Editing a minibinder against an HNH endonuclease motif protein

The target is an HNH endonuclease signature motif containing protein from Weeksellaceae, or possibly one domain of it.

Target sequence: MKTKYIKVSVSEKLISAVSKIFNNRPLLISGDCIEWTLFKDKCGYGMMRSNGKVWRAHIFIYTKFYKKELNGLFVLHKCDNPKCVNPEHLFLGTQKDNNIDKMMKGRSKTGKTSKYRFVCYRKDTGKWRVVRTENGINKNYGQFETELEAWDYVQKNILTKQKQNHESGRE

Starting binder sequence: SMSVIEKLILKTDNPNTDTPELFEKFLFELMDIAELAVNDSLEERKIAMMYIDSSMMYYEDKYGPLSKEVLERKERVFKLLKSQ

Co-folded model of the target and the binder:
Amino acid sequence: MKTKYIKVSVSEKLISAVSKIFNNRPLLISGDCIEWTLFKDKCGYGMMRSNGKVWRAHIFIYTKFYKKELNGLFVLHKCDNPKCVNPEHLFLGTQKDNNIDKMMKGRSKTGKTSKYRFVCYRKDTGKWRVVRTENGINKNYGQFETELEAWDYVQKNILTKQKQNHESGRE
Amino acid sequence: SMSVIEKLILKTDNPNTDTPELFEKFLFELMDIAELAVNDSLEERKIAMMYIDSSMMYYEDKYGPLSKEVLERKERVFKLLKSQ
Repeated sequence: MKTKYIKVSVSEKLISAVSKIFNNRPLLISGDCIEWTLFKDKCGYGMMRSNGKVWRAHIFIYTKFYKKELNGLFVLHKCDNPKCVNPEHLFLGTQKDNNIDKMMKGRSKTGKTSKYRFVCYRKDTGKWRVVRTENGINKNYGQFETELEAWDYVQKNILTKQKQNHESGRE
Repeated sequence: SMSVIEKLILKTDNPNTDTPELFEKFLFELMDIAELAVNDSLEERKIAMMYIDSSMMYYEDKYGPLSKEVLERKERVFKLLKSQ
């Protein structure tokens, strides 16, 4: 009896091609996204080195998969998942397109904080703050320059929840 | 229960790298987790070392050279993970 697989909405041919370009670095399939799992910056973009040069992983995969030079354009995510390195979820845009994309994702919403949980804008500092310890401790690692940086911190909420489970078992 | 690789994925998902001191603390914590792979397969130990190297590359890009203490800890962890 063979279990079938895990296949998700991403084709095996695409996964294999992406994996080969990344020299079989670990990746995670999440829905139709292919997620980078090694180091990521505060906004969630994968970071890697290739031939002595440091790259953002989504820029690397776009360039190598489509065999293109960027010529000053930005590589943007259709899926709004900064960890995603699925080349079919990536597209080129100008500086203006990049700014519009950030606004469409709620970065500049007036009067309202963020759609992202635990993220809020602080007018007194002009920066984005993560306020996530609603269960009694307000942990603040400082302010972030962008909403996406603050959102990247929220993903660490899973790691914090896992760590706190171990700590609560110590009593 | 979570594998060491799953713990490394979660640890690197949103690390606190706002200052050199916080990033260095993150690197020591990451190495503590990676060291737990010592009894795992060769492939898992190699992947654990990739998490360390990936994170240290970003520190160096952002803040410059790693401290002697961090590099000495890395050497000990890598020696251990390669010894199997």

Every structure and outcome here comes from computation, and none has been measured in an experiment.

1. Does the binder edit S54->D leave binding increased, decreased or unchanged? Prediction: increased. In helix 3, the binder's S54 rests against target L38 and hydrogen bonds to the backbone of target F39. Aspartate keeps only the L38 contact, and the binder shifts. Its T12 and N14 gain backbone hydrogen bonds with target K40, while salt bridges to target K42 and K83 disappear. The benefit may come from this new backbone pairing more than from the aspartate's own contacts. This design becomes the baseline.

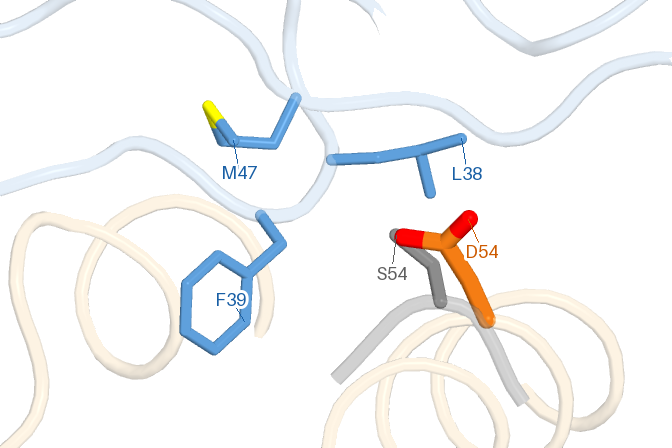
S54->D is shown with the old side chain in gray, the new one in orange, and target L38, F39 and M47 in blue. Each close-up shows one of several predicted models, with close polar atoms joined by dashes; the text counts only contacts that most of the models share.

2. With D61->Q, is binding tightened or loosened? Prediction: loosened, by the look of it. In the baseline, D61 of helix 3 forms a salt bridge with target R49. Neutral glutamine gives that up and lies against target V54, and the backbone bonds to target K40 also go. The lost charge is a tempting explanation, but the edit changes side-chain length too. D61 stays.

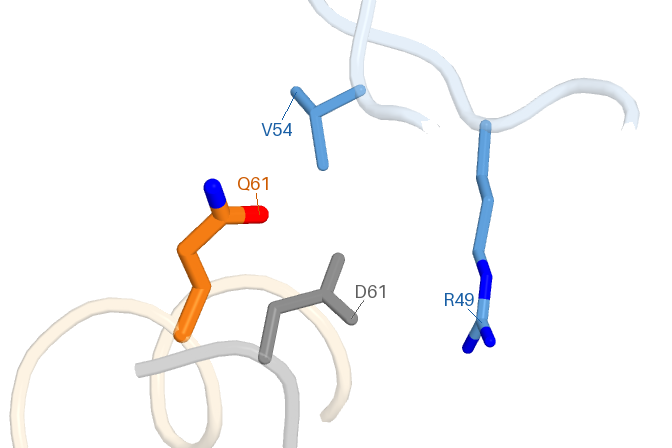
D61->Q is shown beside target R49 and V54.

3. Is binding lower or higher after D61->E? Prediction: lower. Glutamate preserves the salt bridge to target R49 and adds contact with target V54, so charge alone is not enough. Both replacements are a carbon longer than aspartate, which suggests that a short side chain fits better, though the contacts show no clear penalty here. The baseline is unchanged.

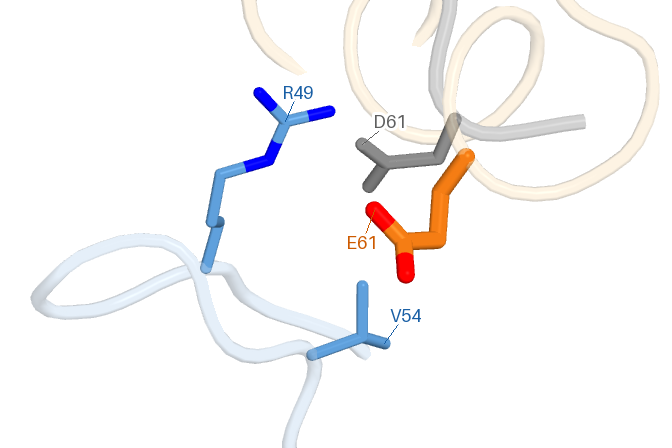
D61->E is shown beside target R49 and V54.

4. Would ordering N14->K give us a better binder than we have now? Prediction: no, a worse binder. N14, in the loop after helix 1, lies along target D41 and K42 and hydrogen bonds to the backbone of target K40 and K42. Lysine only grazes K42, and the binder's T12 loses its backbone bond to K40 as well. A positive charge plausibly sits poorly beside these two target lysines. We keep N14.

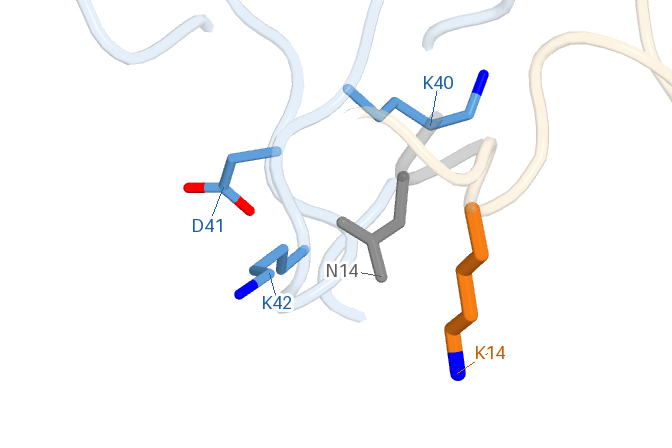
N14->K appears with target K40, D41 and K42.

5. Which word fits the I9->V variant's binding, stronger or weaker? Prediction: much weaker. I9, in helix 1, leans on target T37. With valine, the binder has no reliable modelled placement on the target. The shorter side chain may fail to fill the space against T37, but there are no trustworthy new contacts to confirm that. The edit is dropped.

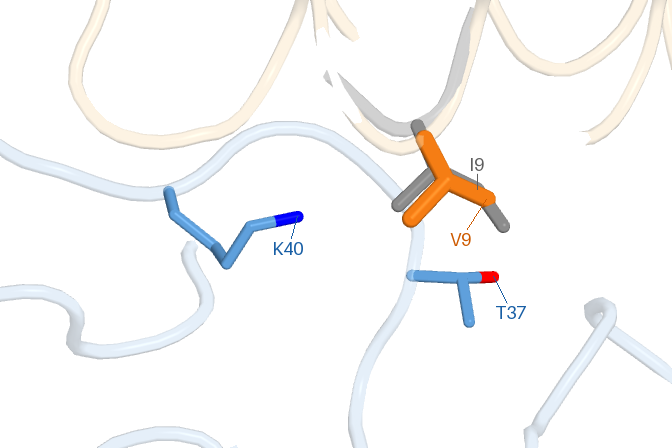
I9->V appears with target T37 and K40.

6. Is Y51->H an improvement over the baseline? Prediction: yes, an improvement. Y51, in helix 3, touches target T37 and L38 and hydrogen bonds to T37. Histidine retains only the L38 contact, while the binder's D54 gains a hydrogen bond to the backbone of target F39. Perhaps the smaller ring lets the helix settle better against this target loop, outweighing the lost bonds. The baseline now carries S54->D/Y51->H.

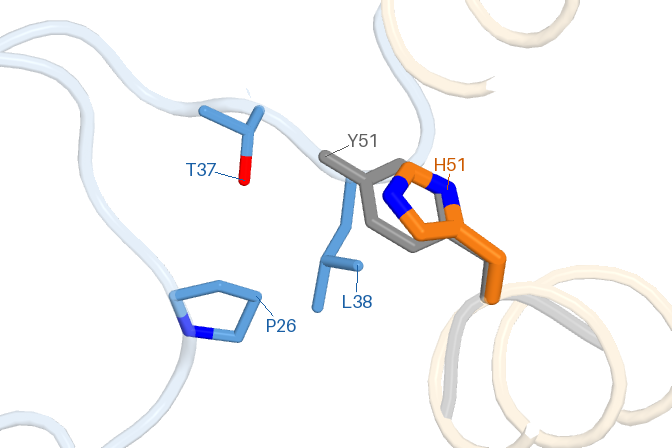
Y51->H is drawn with target P26, T37 and L38.

7. How should we classify binding after I9->Q: increased, decreased or unchanged? Prediction: decreased. Glutamine still reaches target T37, and the binder's D13 gains salt bridges with target K40 and K83, but its N14 comes away from target K40 through K42. Taken with round 5, this suggests that position 9 needs both the size and the nonpolar character of isoleucine. I9 remains.

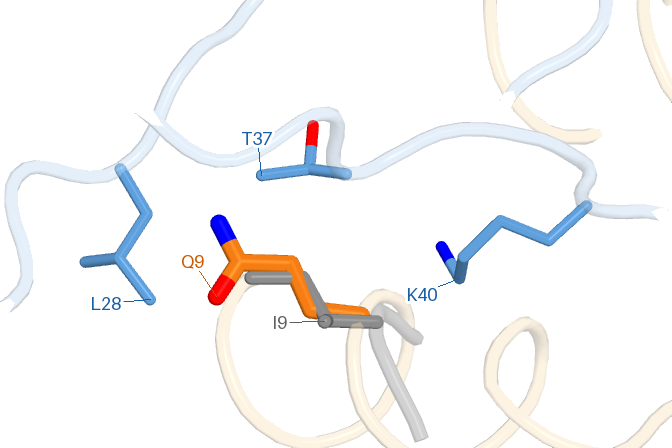
I9->Q is drawn with target L28, T37 and K40.

8. Does P15->N tighten or loosen binding? Prediction: it loosens it greatly. P15, in the binder's loop, sits against the ring of target F39, which asparagine hardly reaches. The binder moves, and its backbone bonds to target K40 are lost. Proline offers a nonpolar surface and restricts the backbone, and either property could matter here. The baseline stands.

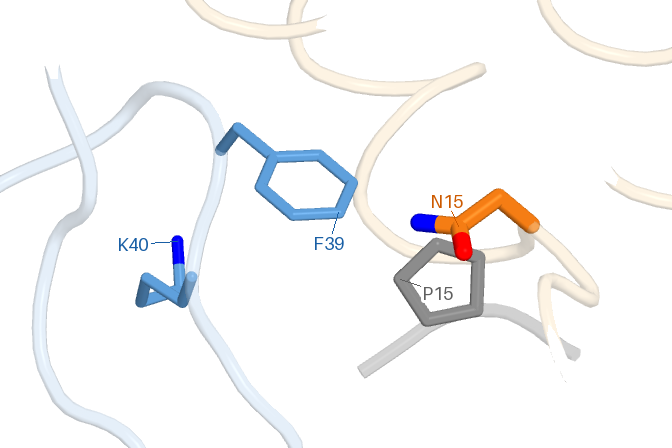
P15->N is shown near target F39 and K40.

9. After P15->W, is binding lower or higher? Prediction: lower. Tryptophan maintains contact with target F39 and also reaches target K40, yet the binder's T12 and N14 again lose their backbone bonds to K40. A larger surface apparently cannot make up for the loop shape that proline supports. We keep P15.

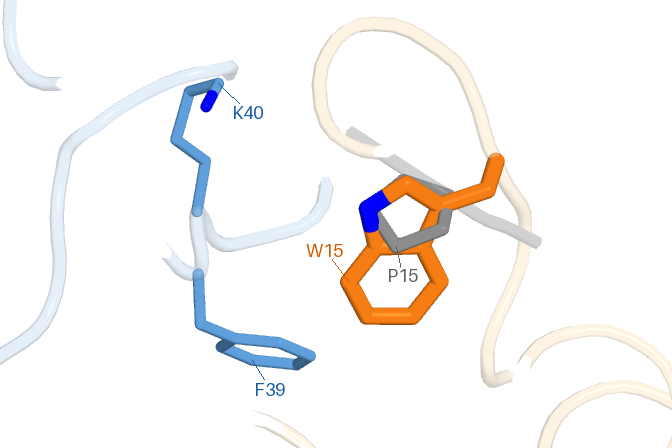
P15->W is shown near target F39 and K40, with the old binder laid onto the new pose.

10. Would we get a better binder by ordering H51->R? Prediction: no, a far worse binder. Histidine lies against target L38, whereas the arginine variant cannot be placed with confidence. A long, flexible, charged side chain may suit this spot less than either ring, although that is only an inference. H51 is retained.

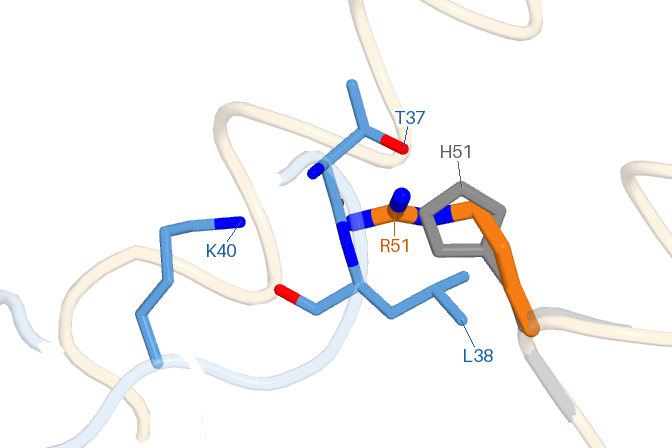
H51->R is overlaid on the earlier design's pose, beside target T37, L38 and K40.

11. Stronger or weaker: which describes the P15->M variant's binding? Prediction: much weaker. Methionine could in principle replace proline's nonpolar contact with target F39, but no dependable complex emerges. Polar, aromatic and flexible nonpolar replacements have all fared worse, which points to proline's hold on the backbone as the likely requirement. The edit is set aside.

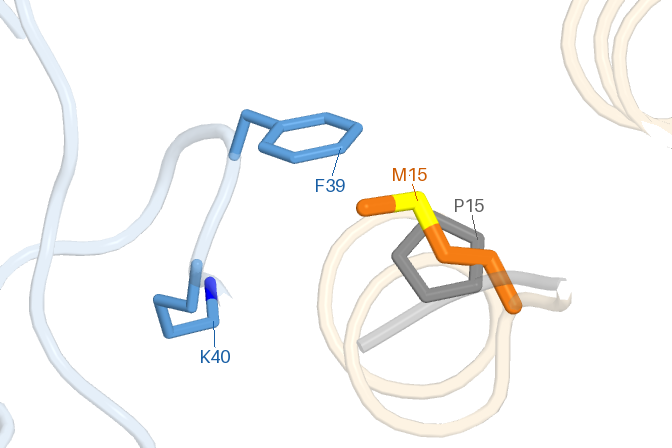
P15->M is overlaid on the earlier design's pose, beside target F39 and K40.

12. Does D54->E improve on the baseline? Prediction: no, it's on par. Glutamate stays against target L38 and trades the hydrogen bond to the backbone of target F39 for a salt bridge with target R25. The binder's T12 and D13 gain contacts along target L38 through K40, while its N14 loses its hold. These changes may roughly cancel. The baseline keeps D54.

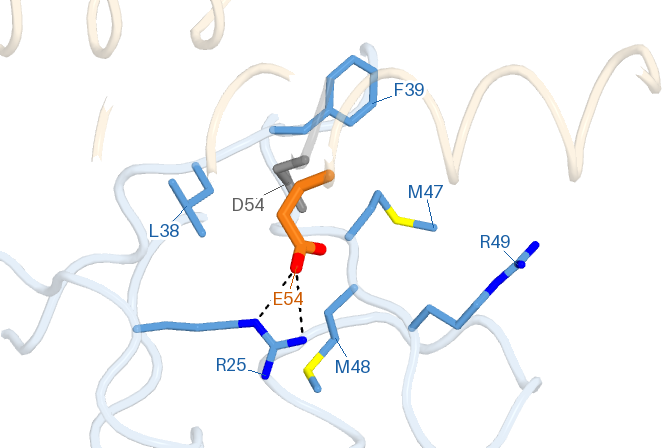
D54->E appears among target R25, L38, F39, M47, M48 and R49.

13. Is binding increased, decreased or unchanged by M57->I? Prediction: sharply decreased. M57 extends from helix 3 to R49 on a target strand, and the isoleucine variant's position on the target is uncertain. Isoleucine is also nonpolar, but it is shorter and branches near the backbone, so methionine's reach and flexibility may be what counts. M57 stays.

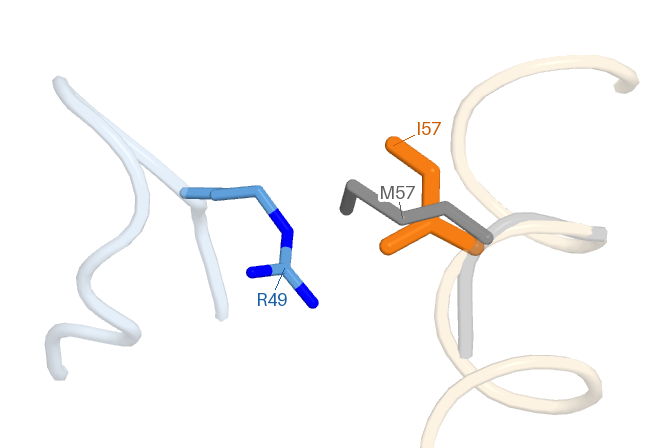
M57->I is overlaid on the earlier design's pose, beside target R49.

14. With F23->M, is binding tightened or loosened? Prediction: greatly loosened, by the look of it. F23, in helix 2, only brushes target F39. Methionine makes fuller contact, but the binder shifts and loses its backbone bonds to target K40. The phenylalanine may help shape the binder's own fold, a role its slight target contact would not reveal. We keep F23.

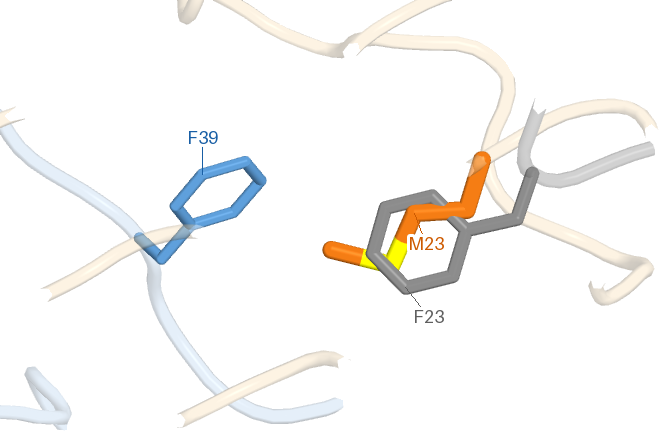
F23->M is drawn with target F39.

15. Is binding lower or higher after D54->S? Prediction: higher. Serine gives up contact with target L38 but keeps the hydrogen bond to the backbone of target F39. The binder's T12 now touches F39 and its D13 forms salt bridges with target K40 and K83, while its N14 lets go. This reverses round 1: aspartate is favored alongside Y51, but serine alongside H51. Positions 51 and 54 lie about a helical turn apart and probably influence each other's fit. The edit joins the baseline.

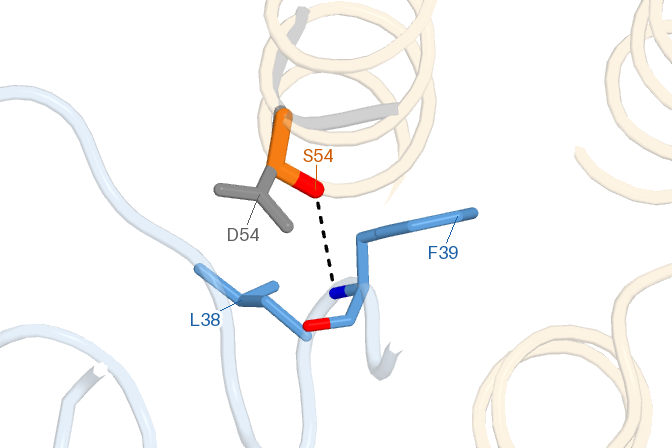
D54->S is shown near target L38 and F39, with the old binder laid onto the new pose.

The best design is the one from round 15. It differs from the start only by Y51->H, yet its predicted binding is far better.

Final binder sequence: SMSVIEKLILKTDNPNTDTPELFEKFLFELMDIAELAVNDSLEERKIAMMHIDSSMMYYEDKYGPLSKEVLERKERVFKLLKSQ

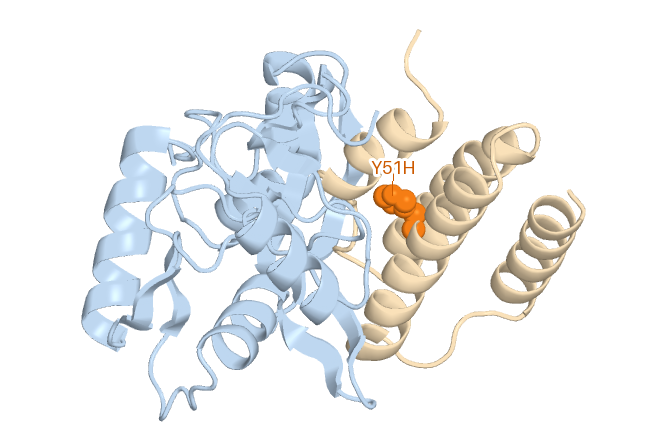
The final complex shows the target in pale blue and the binder in pale orange, with the side chain changed by Y51->H as orange spheres.

What, then, does this target want? The predictions favor a binder that surrounds target F39 and hydrogen bonds to the loop backbone from target T37 to K40. The binder's P15, F23, F26 and Y58 supply rings around F39, its small polar T12 and S54 bond to that backbone, and its acidic D13 pairs with target K40 and K83. Binder M57 lies across target M47, M48, R49 and V54. Of these binder residues, T12, D13, F26 and Y58 are never edited, so their roles rest on modelled contacts alone.

At the edited positions, the predictions favor isoleucine at 9, proline at 15, phenylalanine at 23, histidine at 51 together with serine at 54, methionine at 57 and a short aspartate at 61. They argue against a smaller or polar residue at 9, lysine at 14, arginine at 51, branching at 57, a longer side chain at 61, and giving up the proline at 15 or the aromatic ring at 23. They also favor revisiting an accepted edit once its neighbor has changed.